The site on this DUF3168 domain-containing protein from Methylosinus poses a problem of mixed chemistry. A binder must cover nonpolar side chains and exposed loop backbone while accommodating the charged groups among them. All structures and binding changes described here come from a computational model, not from experiment.

Target sequence: MSPFEALRNAIIAALQGNADIAAIVEAKIYDEIPRDARGDPSDAIAPYIYLGVLEWRRAEIGCHRSYDVSLAIHAVSTGFGRADIWRLHDAIVPALDLAELTLAGGHAATPLRCTAGGDTPALAAPKEVTVLLQTLLSDANP

Starting minibinder, 75 residues: NPSADNAREFFRLLDEYRYFVRQGFGSDELEEPMDQFDQAMEQLIERIPKDTALYRYARMLLDDFLARRRAARAQ

A model of the two together, with the target as the first chain:
């Protein structure tokens, strides 16, 4: 398993294991934005969380296969106003910030850092909040 | 919480390490900051449970720092 896939899976598991998040989205935590039969984002199942873009750069730490990784977490609500997405944001950040993850395949990540967050800049519905994560990720290459 | 304190200290030290990389390990002006970094990393490693990813990363970072510092002093 790729270290990047292992990281995404561990983040989903950490979100799934958090009771405050489960109280809002239940089990609706996805690797990509859920879509209906028409191919549109699935408003009917809101609120939900999905993982966004993962980007990596080679970490300049010796000869180890280490990466500076950034990843976005998105939370979506169709509720009136912005209160629901910020309530989700306030549950996500404590669940992930400084979280120590166990990765499959013997890969390793430093504790996560929540480095930025923001809500939807446009007035379009549904409302969305984003939390940006960073970590150092090492490949356990055999 | 000791676990969170260890993680915050690691990130502070990682920022210092990246600063040394940007400036170059051969700078005389950085010798005292580098001594302080070495001491702080060793103290941090002593506190971290050895079976954690944070420990592995802290060991890797210190080992890399020492190797780069040694290489710079040899020039």
């Amino acid at each position: 398993m790729s270290p990047f896939e292992a990281l995404r899976n561990a983040i989903i598991a950490a979100l799934q294991g958090n009771a405050d998040i489960a109280a809002i989205v239940e089990a609706k935590i996805y690797d990509e934005i859920p879509r209906d039969a028409r191919g549109d984002p699935s408003d009917a199942i809101a609120p939900y969380i999905y993982l966004g873009v993962l980007e990596w750069r080679r970490a300049e730490i010796g000869c180890h296969r280490s990466y500076d990784v950034s990843l976005a977490i998105h939370a979506v609500s169709t509720g009136f106003g912005r209160a629901d997405i910020w309530r989700l944001h306030d549950a996500i950040v404590p669940a992930l910030d400084l979280a120590e993850l166990t990765l499959a395949g013997g890969h390793a990540a430093t504790p996560l850092r929540c480095t930025a967050g923001g809500d939807t800049p446009a007035l379009a519905a549904p409302k969305e909040v984003t939390v940006l994560l960073q970590t150092l990720l090492s490949d356990a290459n055999p | 919480n000791p676990s969170a304190d260890n993680a915050r200290e690691f990130f502070r030290l990682l920022d210092e390490y990246r600063y040394f990389v940007r400036q170059g390990f051969g700078s005389d002006e950085l010798e005292e900051p580098m001594d302080q970094f070495d001491q702080a990393m060793e103290q941090l490693i002593e506190r971290i449970p050895k079976d954690t990813a944070l420990y592995r990363y802290a060991r890797m970072l210190l080992d890399d720092f020492l190797a780069r510092r040694r290489a710079a002093r040899a020039q």

The binder meets the target with helices 1 and 3. Each round mutates the current lead and is judged against it.

## Round 1: A7M

A7M is a far poorer predicted binder. In the starting design, A7 on helix 1 rests against target P111, but with methionine the model finds no reliable binding mode. The longer side chain probably cannot fit where the helix runs close to the proline ring.

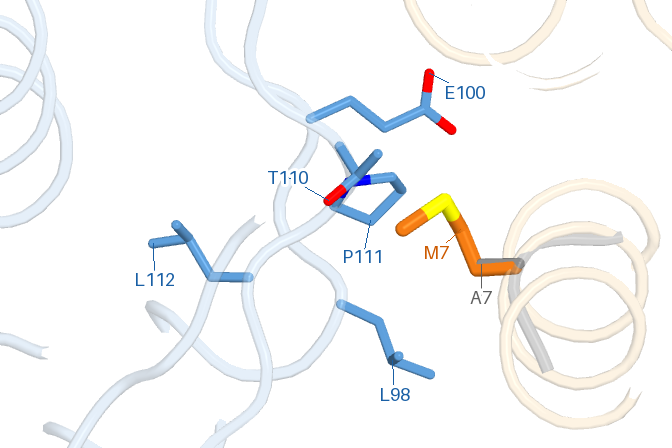
A7M overlaid on the earlier pose near target L98, T110 and P111, with the old side chain gray, the new one orange and target residues blue. Dashes in these pictures mark polar contacts in a single prediction; the discussion ignores those that don't recur across predictions.

## Round 2: Y17S

Y17S underperforms in silico. The helix 1 tyrosine hydrogen-bonds to the backbone of target E60, whereas the variant cannot be placed with confidence. Serine keeps a hydroxyl but presumably lacks the reach.

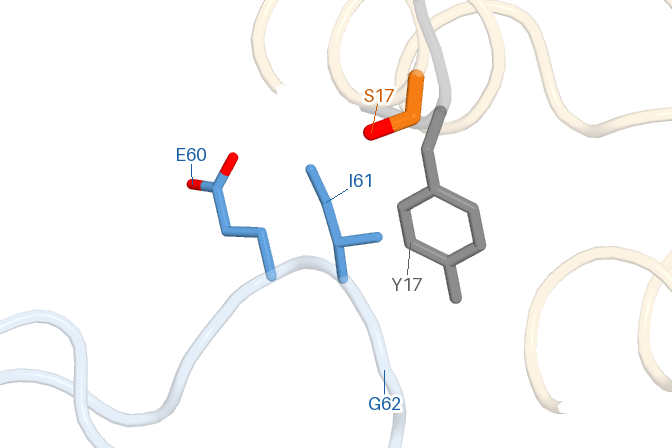
Y17S beside target E60, I61 and G62.

## Round 3: Y57N

Y57N is predicted to be severely damaging. Y57 on helix 3 lies against target A108, A109, T110, L136, L137 and S138, and hydrogen-bonds to the backbone of the last two. With asparagine the pose is uncertain, suggesting that a small amide cannot replace the ring's broad surface.

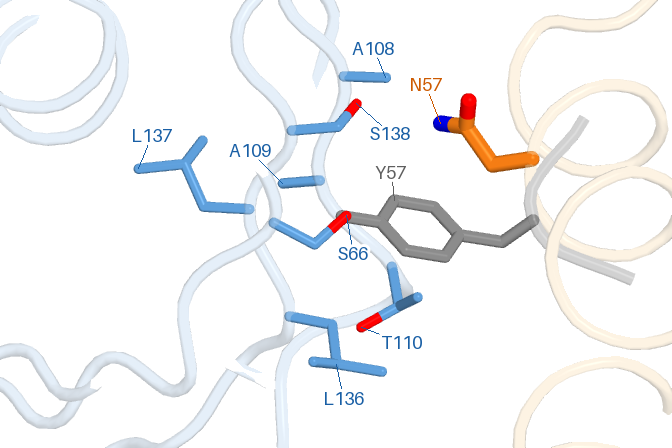
Y57N overlaid on the earlier pose, among target A108 to T110 and L136 to S138.

## Round 4: S3E

S3E ranks worse. Near the start of helix 1, S3 hydrogen-bonds to target E100. The variant has no dependable pose, plausibly because the two glutamates repel.

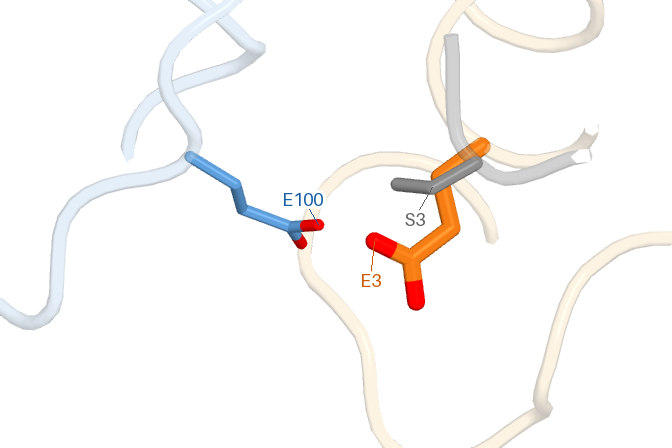
S3E next to target E100.

## Round 5: Y17K

Y17K is computed to be unfavorable. The tyrosine's hydrogen bond to the target E60 backbone again gives way to an uncertain complex. Lysine is long and can donate hydrogen bonds, so its result and serine's together suggest that the rigid ring matters.

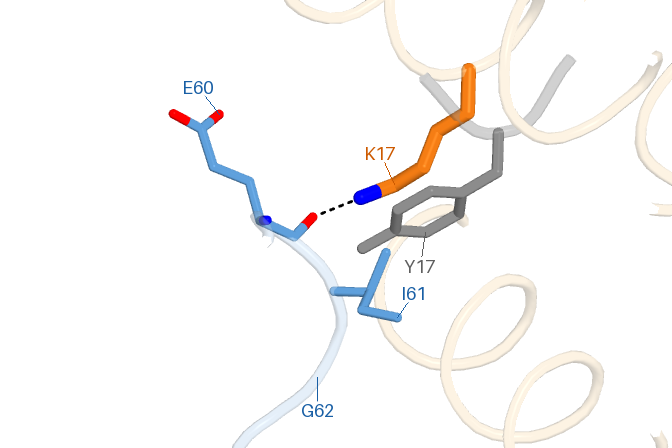
Y17K beside target E60, I61 and G62.

## Round 6: F11D

F11D ranks far worse. F11 on helix 1 covers target L98, T110, P111 and R113, and no convincing pose emerges with aspartate. Losing nonpolar cover and burying a carboxylate probably outweigh any attraction to the arginine.

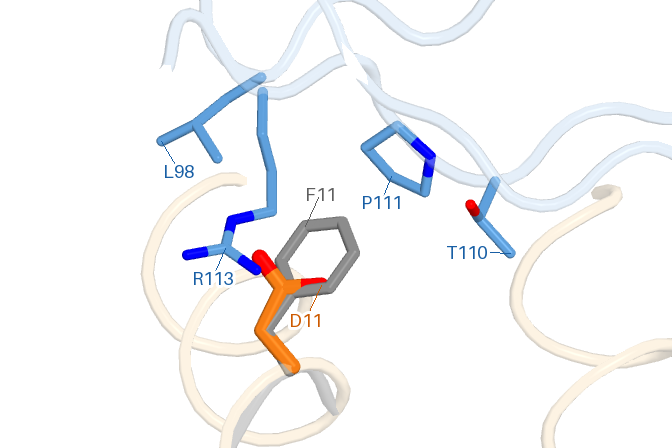
F11D facing target L98, T110, P111 and R113.

## Round 7: Y57H

Y57H is a better predicted binder and becomes the current lead. Histidine retains the packing against target A108, A109, T110, L136 and S138. It gives up the L137 contact and the tyrosine's backbone hydrogen bonds, but forms a hydrogen bond to S138, while binder A53 gains contact with target A108. Unlike asparagine, it preserves a flat ring, and its smaller size may let the helix settle more snugly.

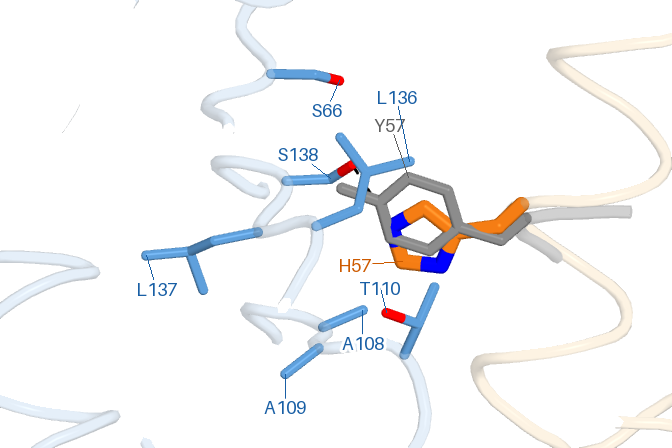
Y57H among target A108 to T110 and L136 to S138.

## Round 8: L54R+R68E

L54R+R68E underperforms heavily in silico. In the current lead, L54 touches target P111 and binder R68 hydrogen-bonds to the target E60 backbone, both from helix 3. The variant has no reliable placement. A charge against proline or an acid near E60 could each be costly, but their effects cannot be separated.

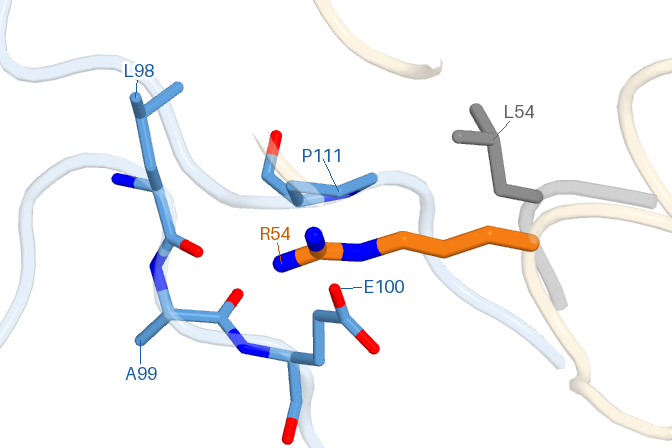
L54R overlaid on the earlier pose, near target L98, E100 and P111.

## Round 9: L61F

L61F is a poorer predicted binder. Binder L61 on helix 3 packs against target I61. Phenylalanine keeps that contact and reaches target L136, and binder M60 now touches target I61 too. These gains do not explain the decline, though the ring may fit awkwardly.

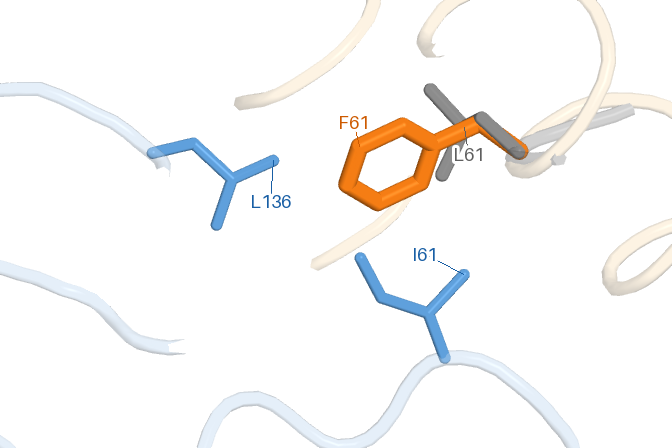
Binder mutation L61F with target I61 and L136.

## Round 10: Y55H

Y55H is computed to be strongly unfavorable. Y55 on helix 3 has no persistent contact with the target, yet replacing it leaves the pose uncertain. Interface contacts offer no explanation; the tyrosine may support the binder's own fold.

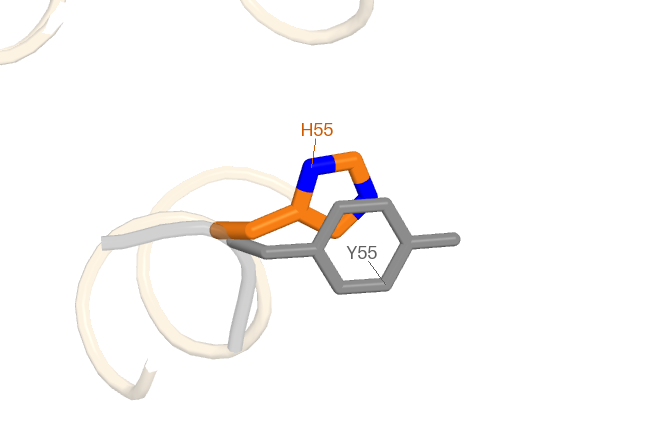
Y55H overlaid on the earlier pose, with no target residue near enough to draw.

## Round 11: A4G+A7D

A4G+A7D ranks much worse. On helix 1, A4 grazes target L98 and A7 meets P111, but the double mutant cannot be positioned reliably. Glycine may loosen the helix, and aspartate would bring charge to a nonpolar contact. Neither can be blamed individually.

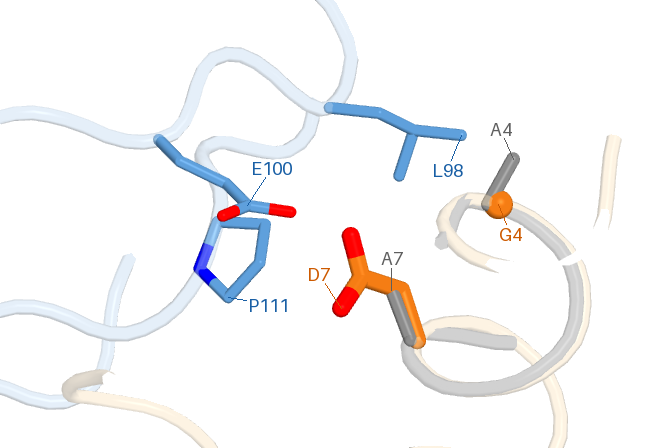
A4G+A7D overlaid on the earlier pose, near target L98, E100 and P111.

## Round 12: F10Y

F10Y is predicted to be tolerated, ranking about level, and is not carried forward. Either ring packs from helix 1 against target T110. Elsewhere, binder R8 gains contact with target L98, and binder H57 trades packing on target A109 for a hydrogen bond to the A108 backbone. The added hydroxyl appears to offer no net benefit.

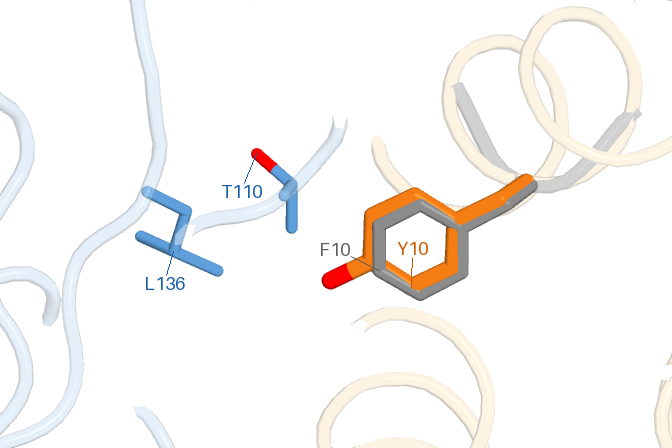
F10Y near target T110 and L136.

## Round 13: S3K

S3K outperforms the current lead in silico and replaces it. The serine's hydrogen bond to target E100 gives way to a glancing contact, while binder R56 gains a hydrogen bond to the target D139 backbone. Given the opposite result with glutamate, general charge attraction is a plausible reason, although no salt bridge to E100 appears.

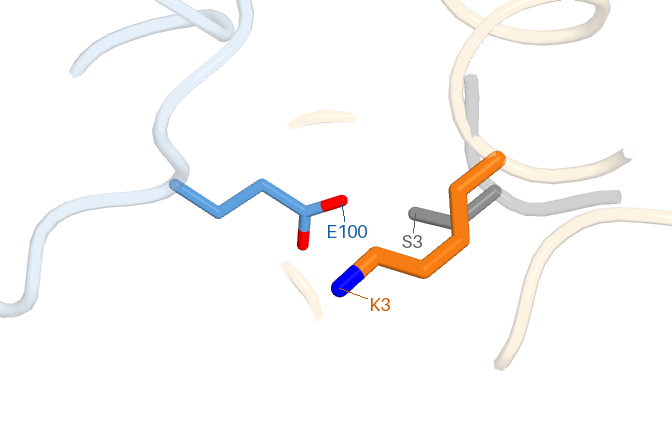
S3K next to target E100.

## Round 14: L61M

L61M is predicted to be highly damaging. Where leucine packs against target I61, methionine only brushes it, and binder R56 loses its hydrogen bond to the target D139 backbone. A flexible, unbranched chain may brace this helix less well.

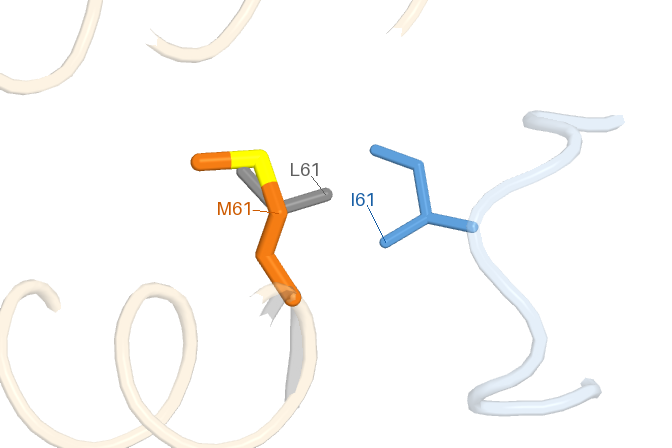
Binder mutation L61M opposite target I61.

## Round 15: R56N

R56N is a much poorer predicted binder. From helix 3, R56 hydrogen-bonds to the backbones of target G106 and D139 and leans on A108. Asparagine makes no lasting contact, and binder H57 stops packing against target S138. The short amide apparently cannot bridge the two loops as arginine does.

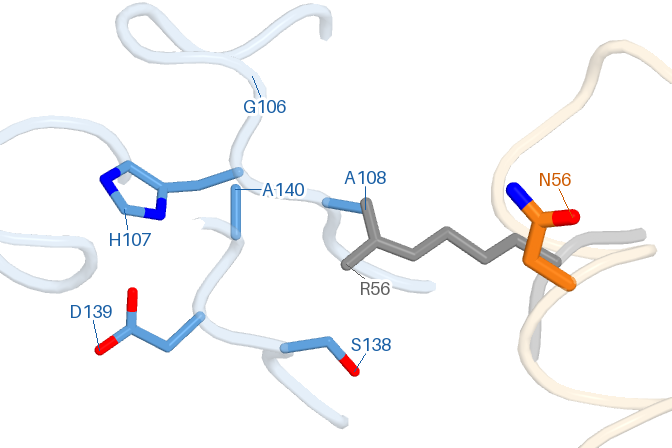
R56N near target G106, A108, S138 and D139.

## Round 16: L61I

L61I is computed to be favorable and is carried forward. Isoleucine preserves the packing against target I61, while binder R68 loses its hydrogen bond to the target E60 backbone. The contacts do not account for the gain. Comparison with phenylalanine and methionine suggests that a compact, branched shape fits best.

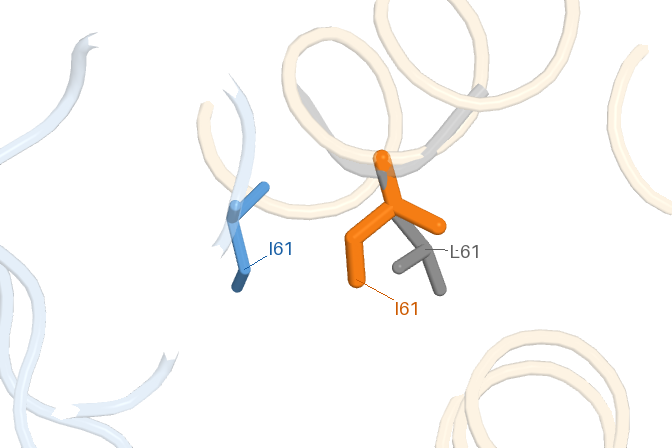
Binder mutation L61I opposite target I61.

## Round 17: A4R+F11L

A4R+F11L ranks better, and both mutations are kept. R4 packs against target L98, which alanine only grazed. L11 gives up the phenylalanine's contacts with target T110 and P111, but stays against R113 and adds a backbone hydrogen bond to it. Binder F10 now reaches target P111, binder D15 forms a salt bridge with target R113, and binder R68 regains its bond to the target E60 backbone. Leucine may leave room for this rearrangement while remaining nonpolar, unlike aspartate, but neither mutation can be credited alone.

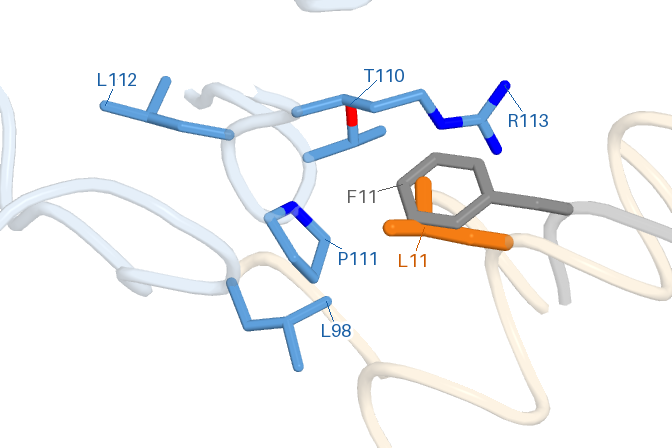
F11L near target L98, T110, P111 and R113.

## What the predictions favor

The best design carries S3K+A4R+F11L+Y57H+L61I. It ranks far better than the starting design and has a confidently predicted interface.

Final sequence: NPKRDNAREFLRLLDEYRYFVRQGFGSDELEEPMDQFDQAMEQLIERIPKDTALYRHARMILDDFLARRRAARAQ

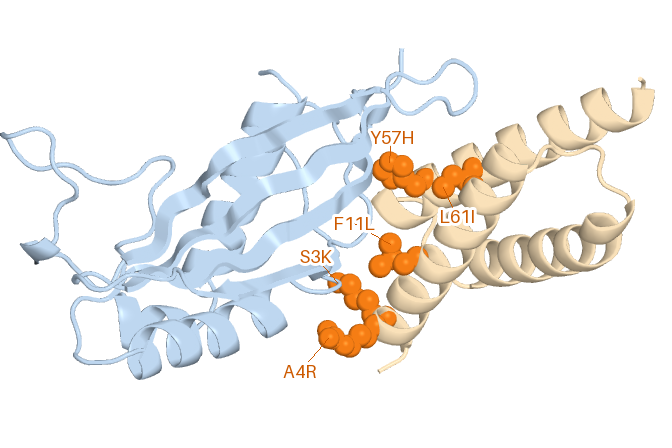
The final complex, with the target pale blue, the binder pale orange and the side chains that differ from the start as orange spheres.

The predictions favor close, largely nonpolar packing over target T110 and P111, supplied by a small residue at binder position 7, an aromatic ring at 10 and leucine at 54. Position 11 suits a hydrophobic side chain against target R113, with leucine tested only alongside R4. On helix 3, they favor histidine at 57 between target A108 and S138, arginine at 56 to reach the target's G106 and D139 backbones, and isoleucine at 61 against target I61.

Around this core, the modelled interface matches charges, with binder K3 near target E100, binder D15 paired with target R113, and binder R18 with target D68. Tyrosine is preferred over the replacements tried at binder positions 17 and 55, although neither is among the final contacts.

The changes to avoid, by prediction, are extra bulk at binder position 7, acids at 3 or 11, asparagine at 56 or 57, and phenylalanine or methionine at 61. Shape and charge appear to matter more here than simply adding contacts.